Q: How can a small helical binder grip a surface that sets acidic and basic side chains around an exposed phenylalanine? The target is a putative antitoxin component of a toxin-antitoxin system from unclassified Elusimicrobiota.

Target: MTKKSEKGRRKTSLSRSTAEPTPAYGFELGKTGRRIIAIRGGFDYKEMHSVQLEYELPDRDFARLIGVSGKTLFRIKRSAAKLSSLSADRVYRLEKTLSLAAKVLGTRAGALSWLRRPQQGLGGAVPLELLDTEPGYEQVQLLLNRLELGVMP

Starting minibinder: MTTAEILAELEAREYPVFERKDAVWRRIVELRGLRRDTSALIRRYLRLQAIQNALTAEYKRYERILRAEQ

Predicted complex (target, then binder):
Amino acid sequence: MTKKSEKGRRKTSLSRSTAEPTPAYGFELGKTGRRIIAIRGGFDYKEMHSVQLEYELPDRDFARLIGVSGKTLFRIKRSAAKLSSLSADRVYRLEKTLSLAAKVLGTRAGALSWLRRPQQGLGGAVPLELLDTEPGYEQVQLLLNRLELGVMP
Amino acid sequence: MTTAEILAELEAREYPVFERKDAVWRRIVELRGLRRDTSALIRRYLRLQAIQNALTAEYKRYERILRAEQ
């Protein structure tokens, strides 16, 4: 038996860098090598989907954060539909928050963990739970900015 | 059955699958946080995803038919 009738399996020229993500739920959804495609209506949907994947959020929780019903999110995903300006703005805020938290805390995994845990600097509130309102978002941004500057939470 | 009625039925069949898939995902995330084995739930998730994909494909086929009827 010659070395593997390996022809056609796992060729590096194919999708080498994307072929080895961690398994589990969204292995192809890692940020490694991913690119953002800017298409007018598709950009809004593709950006939304990328942000949900970065947060590792179930549809129910993500729908609440961007201000749509679960059924509306289902229809958006089925048709790659354009988001309302309100929902697009909320997606943008989520993206900014994760980027800032990752910058301040050093890793994206650390940022996700921080966003999911009660924070003394927010009176015991969970940052992710606050991101569904503008005042809550502002509180989280203020705390992250203080942490970045070395001020105690 | 009209094309519009077929589309409505396909959506009515697909949405519960979408919801169930999301519930399974939430359980997977919970068990990963507890460092528990998730392989059975991942297989269930993938089966639900395949069912949903098939329903979405049929929905899109009849959607094209409806547009051609206009």
């Amino acid at each position: 038996m010659t070395k593997k009738s390996e022809k056609g399996r796992r060729k590096t020229s194919l999708s080498r860098s994307t072929a080895e993500p961690t398994p589990a739920y969204g292995f192809e959804l890692g940020k490694t090598g991913r690119r953002i495609i800017a298409i007018r209506g598709g950009f809004d949907y593709k950006e939304m989907h990328s942000v949900q994947l970065e947060y590792e959020l179930p549809d129910r929780d993500f729908a609440r954060l961007i201000g749509v019903s679960g059924k509306t999110l289902f229809r958006i995903k089925r048709s790659a539909a354009k988001l309302s300006s309100l929902s697009a703005d909320r997606v943008y805020r989520l993206e900014k928050t994760l980027s800032l938290a990752a910058k301040v805390l050093g890793t994206r995994a650390g940022a996700l963990s921080w966003l999911r845990r009660p924070q003394q600097g927010l009176g015991g509130a969970v940052p992710l739970e606050l991101l569904d309102t503008e005042p809550g978002y502002e509180q989280v941004q203020l705390l992250l900015n203080r942490l970045e500057l070395g001020v105690m939470p | 059955m009209t094309t519009a009625e077929i589309l409505a039925e396909l959506e009515a069949r697909e949405y519960p699958v979408f919801e169930r898939k999301d519930a399974v995902w939430r359980r997977i995330v919970e068990l990963r946080g507890l460092r528990r084995d998730t392989s059975a739930l991942i297989r269930r998730y993938l089966r639900l995803q395949a069912i949903q994909n098939a329903l979405t494909a049929e929905y899109k086929r009849y959607e094209r038919i409806l547009r051609a009827e206009q």

A: It has to cover nonpolar surface while finding partners for nearby charges. All structures and binding changes here come from computer prediction rather than laboratory measurement.

Q: The starting design is the current lead. What do Y15E, in its first helix, and R35G, in its loop, do?

A: The variant is predicted to bind far worse, with no reliable placement. Y15 lay against target G70, K71 and F74 and hydrogen-bonded to the K71 backbone, while R35 had no steady partner. Losing the ring is a plausible cause, though glycine may also loosen the loop.

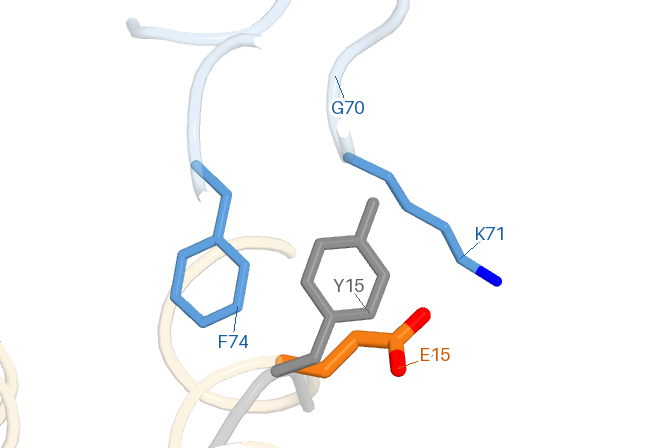
Y15E beside target G70, K71 and F74, with the old side chain gray, the new one orange and target residues blue. In every panel, a dashed line is a polar contact in that particular model; some don't hold up in repeat predictions, and the text doesn't count them.

Q: What about I42W, in the second helix?

A: It is expected to hurt. I42 had no lasting contact, whereas tryptophan meets target L14. The binder shifts and its R32 gains a salt bridge to target E56, so the added contacts leave the decline unexplained.

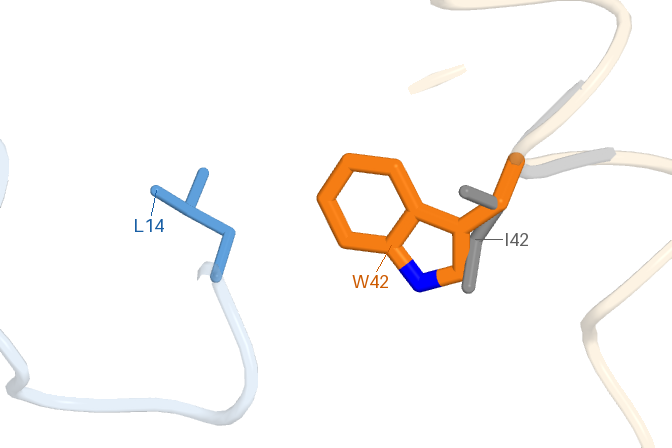
I42W near target L14, with the old binder overlaid on the new pose.

Q: And E14N with Y59I, one in each helix?

A: The modelled interface deteriorates sharply, leaving no dependable pose. E14 rested on target F74, and Y59 on target R78. Shorter side chains may fail to reach, but either mutation could be responsible.

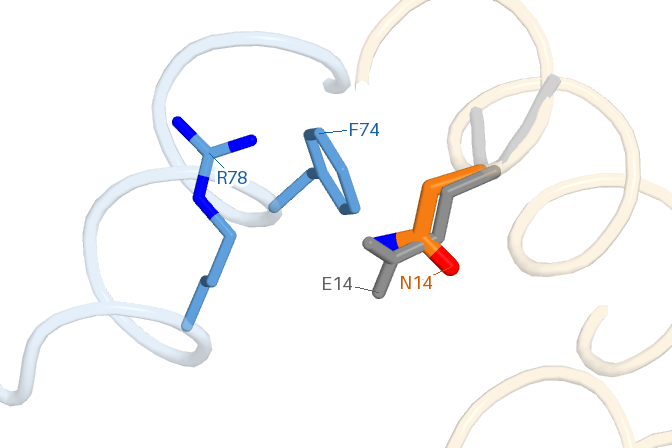
E14N overlaid on the earlier pose, near target F74 and R78.

Q: What happens with F18Y, in the first helix?

A: Predicted binding stays about level, and the mutation is not kept. Both rings contact target D59 and F74, and tyrosine adds a hydrogen bond to D59 in a shifted pose. That bond may only repay the cost of taking the hydroxyl out of water.

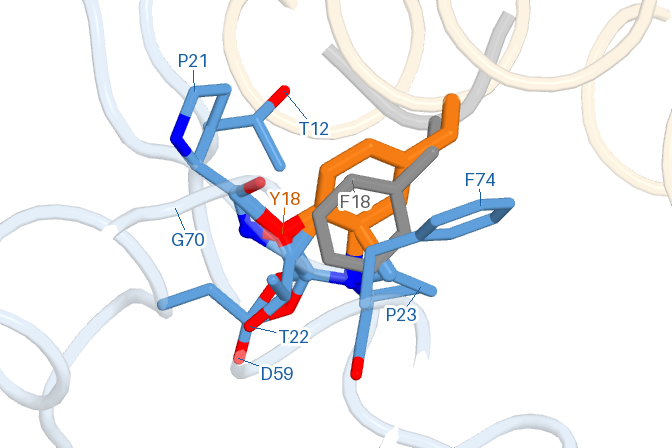
F18Y with target D59, G70 and F74, the old binder overlaid on the new pose.

Q: And Y45M, in the second helix?

A: The modelled interface is about as good as before, so the current lead stands. The pose moves, but neither side chain steadily engages the target.

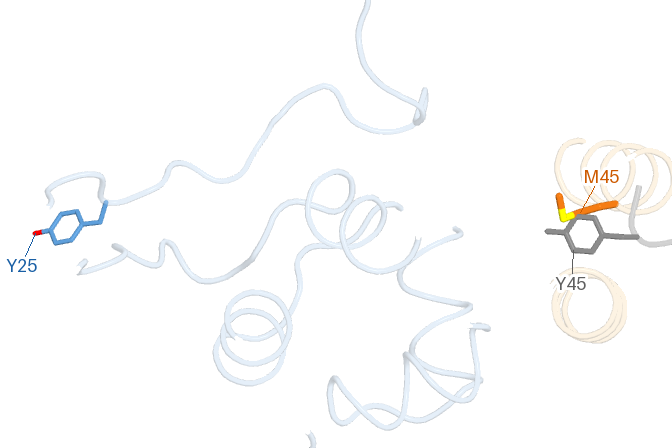
Y45M with target Y25.

Q: How does E11P, in the first helix, fare?

A: It is expected to hurt badly, and no convincing complex emerges. E11 formed salt bridges with target R75 and R78 and leaned on F74 and R75. Proline removes the charge and probably disturbs the helix too.

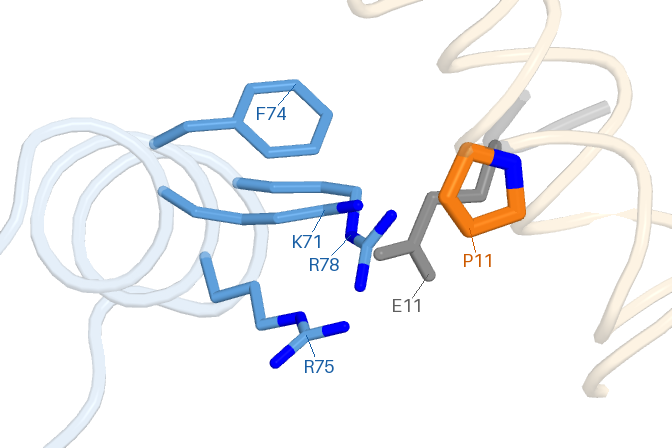
E11P overlaid on the earlier pose, beside target F74, R75 and R78.

Q: What about W25Y and R32K, both in the first helix?

A: This variant is predicted to bind better and becomes the current lead. W25 had no steady contact, but the smaller tyrosine settles against target P58, and aromatic rings often pair well with proline. The pose shifts, and binder R26 gains a salt bridge to target D61. Position 32 holds no contact before or after, though this trial cannot divide the credit.

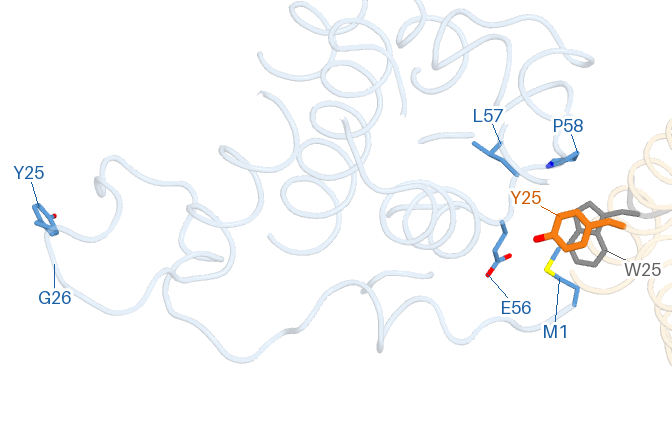
W25Y beside target E56, L57 and P58.

Q: What does I42W do on this background?

A: The modelled interface improves, making this the current lead. Neither residue at 42 steadily touches the target, but binder K32 gains a salt bridge to target E56. A similar bridge appeared when I42W hurt, so it cannot be the whole explanation. The effect apparently depends on the residues at binder positions 25 and 32.

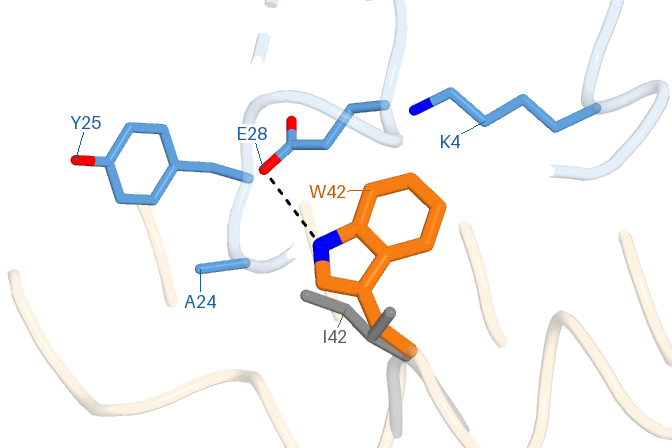
I42W with target A24, Y25 and E28, the old binder overlaid on the new pose.

Q: And E11D together with W42K?

A: The pair is predicted to bind worse. D11 keeps the salt bridges to target R75 and R78 but loses contact with F74, while binder E14 gains a bridge to R78. K42, like W42, has no steady partner. Either the shorter acid or the missing tryptophan could account for the decline.

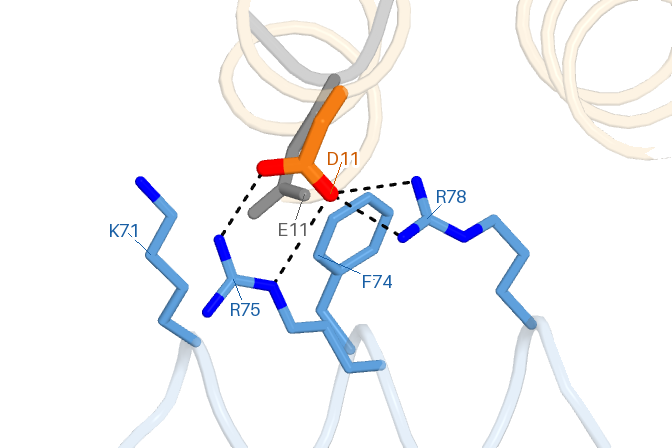
E11D beside target F74, R75 and R78.

Q: What comes of E63V, late in the second helix?

A: The modelled interface deteriorates. E63 only grazed target S79, and valine has no stable contact. The binder shifts and its K60 loses a hydrogen bond to the target R78 backbone, suggesting an indirect cost.

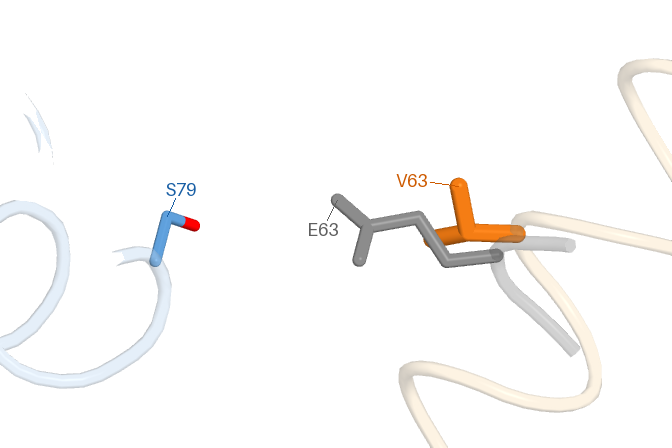
E63V near target S79.

Q: What about D22R and R26Y, in the first helix?

A: They are expected to hurt greatly, and the binder's placement becomes uncertain. Both original residues touched target P58. D22 hydrogen-bonded to the backbone of target D59 and R60, and R26 paired with target D61. Aspartate suits the exposed backbone NH groups at the start of a helix, whereas arginine's side chain cannot accept their hydrogen bonds.

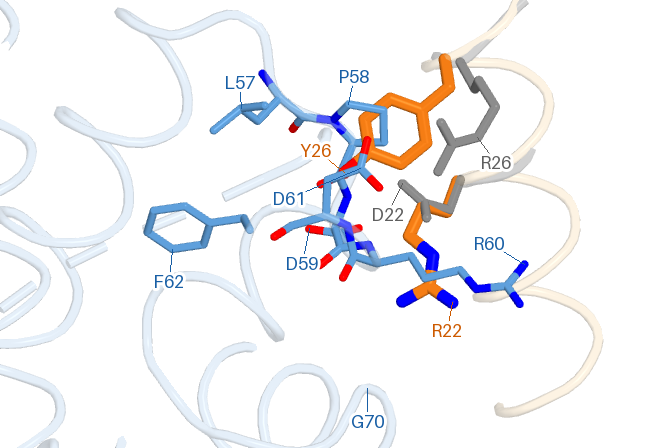
D22R and R26Y overlaid on the earlier pose, near target P58, D59, R60 and D61.

Q: And D22Y with R26Y?

A: This too is predicted to bind far worse, without a settled pose. Tyrosine removes the like-charge pairing of binder D22 with target D59, but the lost backbone bonds may matter more. Since both trials include R26Y, the missing salt bridge could also explain them.

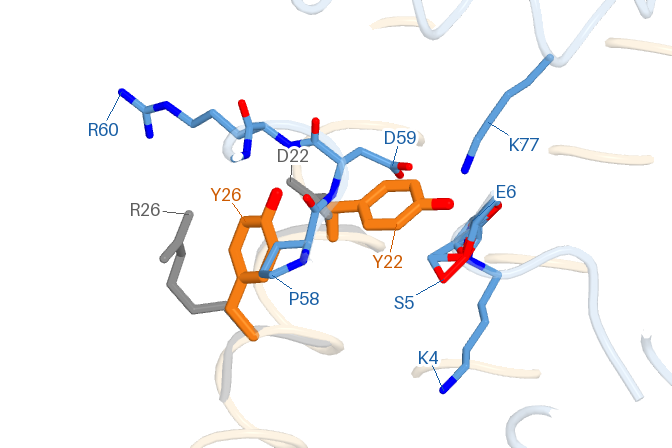
D22Y and R26Y overlaid on the earlier pose, beside target P58, D59, R60 and D61.

Q: How does F18I do?

A: The modelled interface deteriorates severely, with no trustworthy arrangement left. Tyrosine was tolerated here, so a flat aromatic ring seems to fit against target D59 and F74 in a way that branched isoleucine cannot.

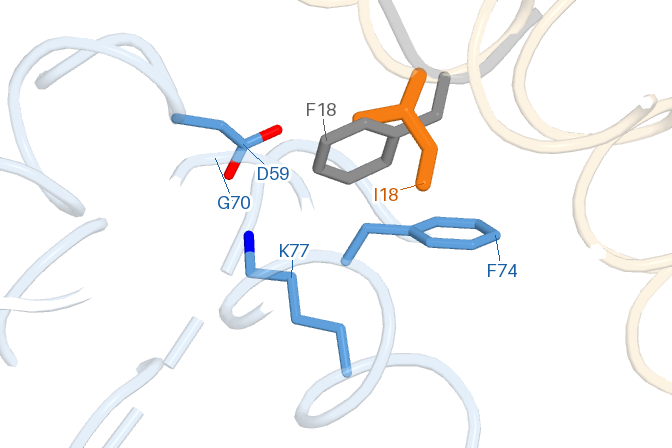
F18I overlaid on the earlier pose, near target D59 and F74.

Q: What about E11I with Q52W, in the second helix?

A: The variant is predicted to bind much worse and finds no clear docking position. Isoleucine cannot replace E11's salt bridges to target R75 and R78. Q52 only brushed target F74, but a bulky tryptophan might crowd that spot.

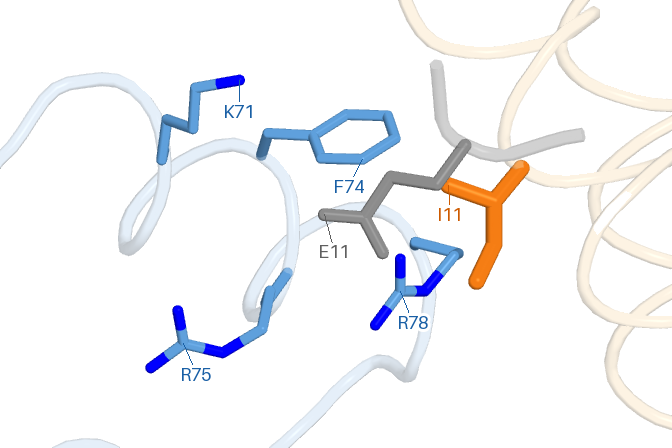
E11I with target F74, R75 and R78.

Q: And D22M with the second-helix mutation Q49T?

A: Together they are expected to hurt severely. The binder adopts a different pose, with M22 against target P135 instead of D59 and R60. Position 49 has no steady contact either way. Losing aspartate's backbone bonds is the likelier cause, though it is not isolated.

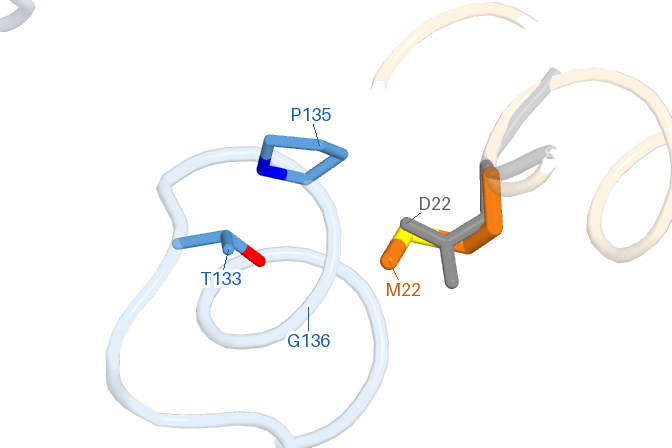
D22M near target T133, P135 and G136, with the old binder overlaid on the new pose.

Q: What do Q49N and Y59Q do?

A: The modelled interface deteriorates greatly, and no pose is well supported. Q49 had no regular partner, but Y59 lay along target R78 and hydrogen-bonded to it. Glutamine can form hydrogen bonds, yet lacks the aromatic face that may suit this arginine.

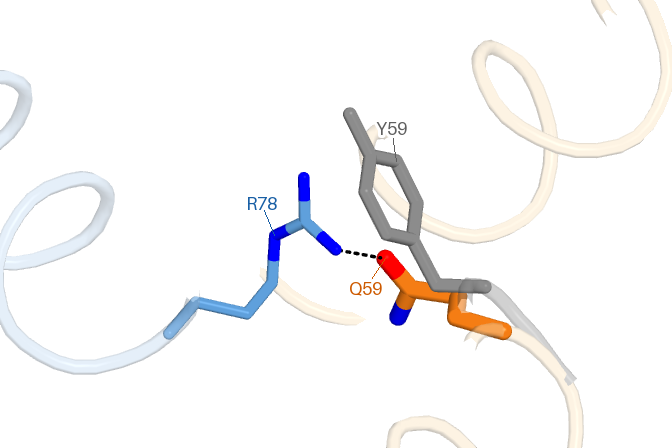
Y59Q beside target R78.

Q: And K21R, in the first helix, with Q49I?

A: The variant is predicted to bind far worse. K21 had no steady contact, whereas R21, in a shifted pose, forms a salt bridge with target D59 but approaches the positive target K77. Repulsion may offset the gain. I49 makes no lasting contact, but every variant replacing Q49 fares badly, so that mutation may contribute.

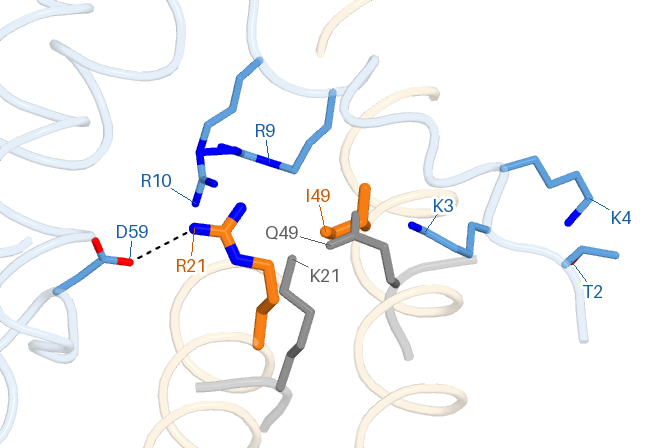
K21R and Q49I with target residues including R9, R10 and D59.

Q: Which design comes out best overall?

A: The one carrying W25Y, R32K and I42W, which is predicted to bind far better than the start.

Its sequence: MTTAEILAELEAREYPVFERKDAVYRRIVELKGLRRDTSALWRRYLRLQAIQNALTAEYKRYERILRAEQ

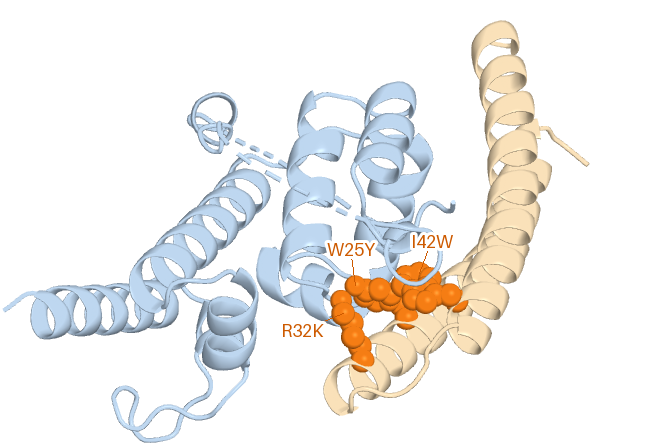
The whole complex, with the target pale blue, the binder pale orange and the side chains from W25Y, R32K and I42W as orange spheres.

Q: What does this target want from a binder?

A: The predictions favor aromatic rings at binder positions 15 and 18 around target F74, with E14 alongside. They favor glutamate at 11 for target R75 and R78, with binder Y59 and K60 also holding R78. At the acidic end of the site, the preferred binder has D22 for the target backbone at D59 and R60, Y25 against target P58, and positive side chains at 26 and 32 for target D61 and E56. Several of these preferences rest on paired mutations, and W42 is expected to help only in the design carrying Y25 and K32.

The predictions argue against proline at 11, isoleucine at 18, valine at 63 and the combinations that remove Y15, D22 or Y59. They also caution against trusting an added salt bridge without checking the neighboring charges and the pose.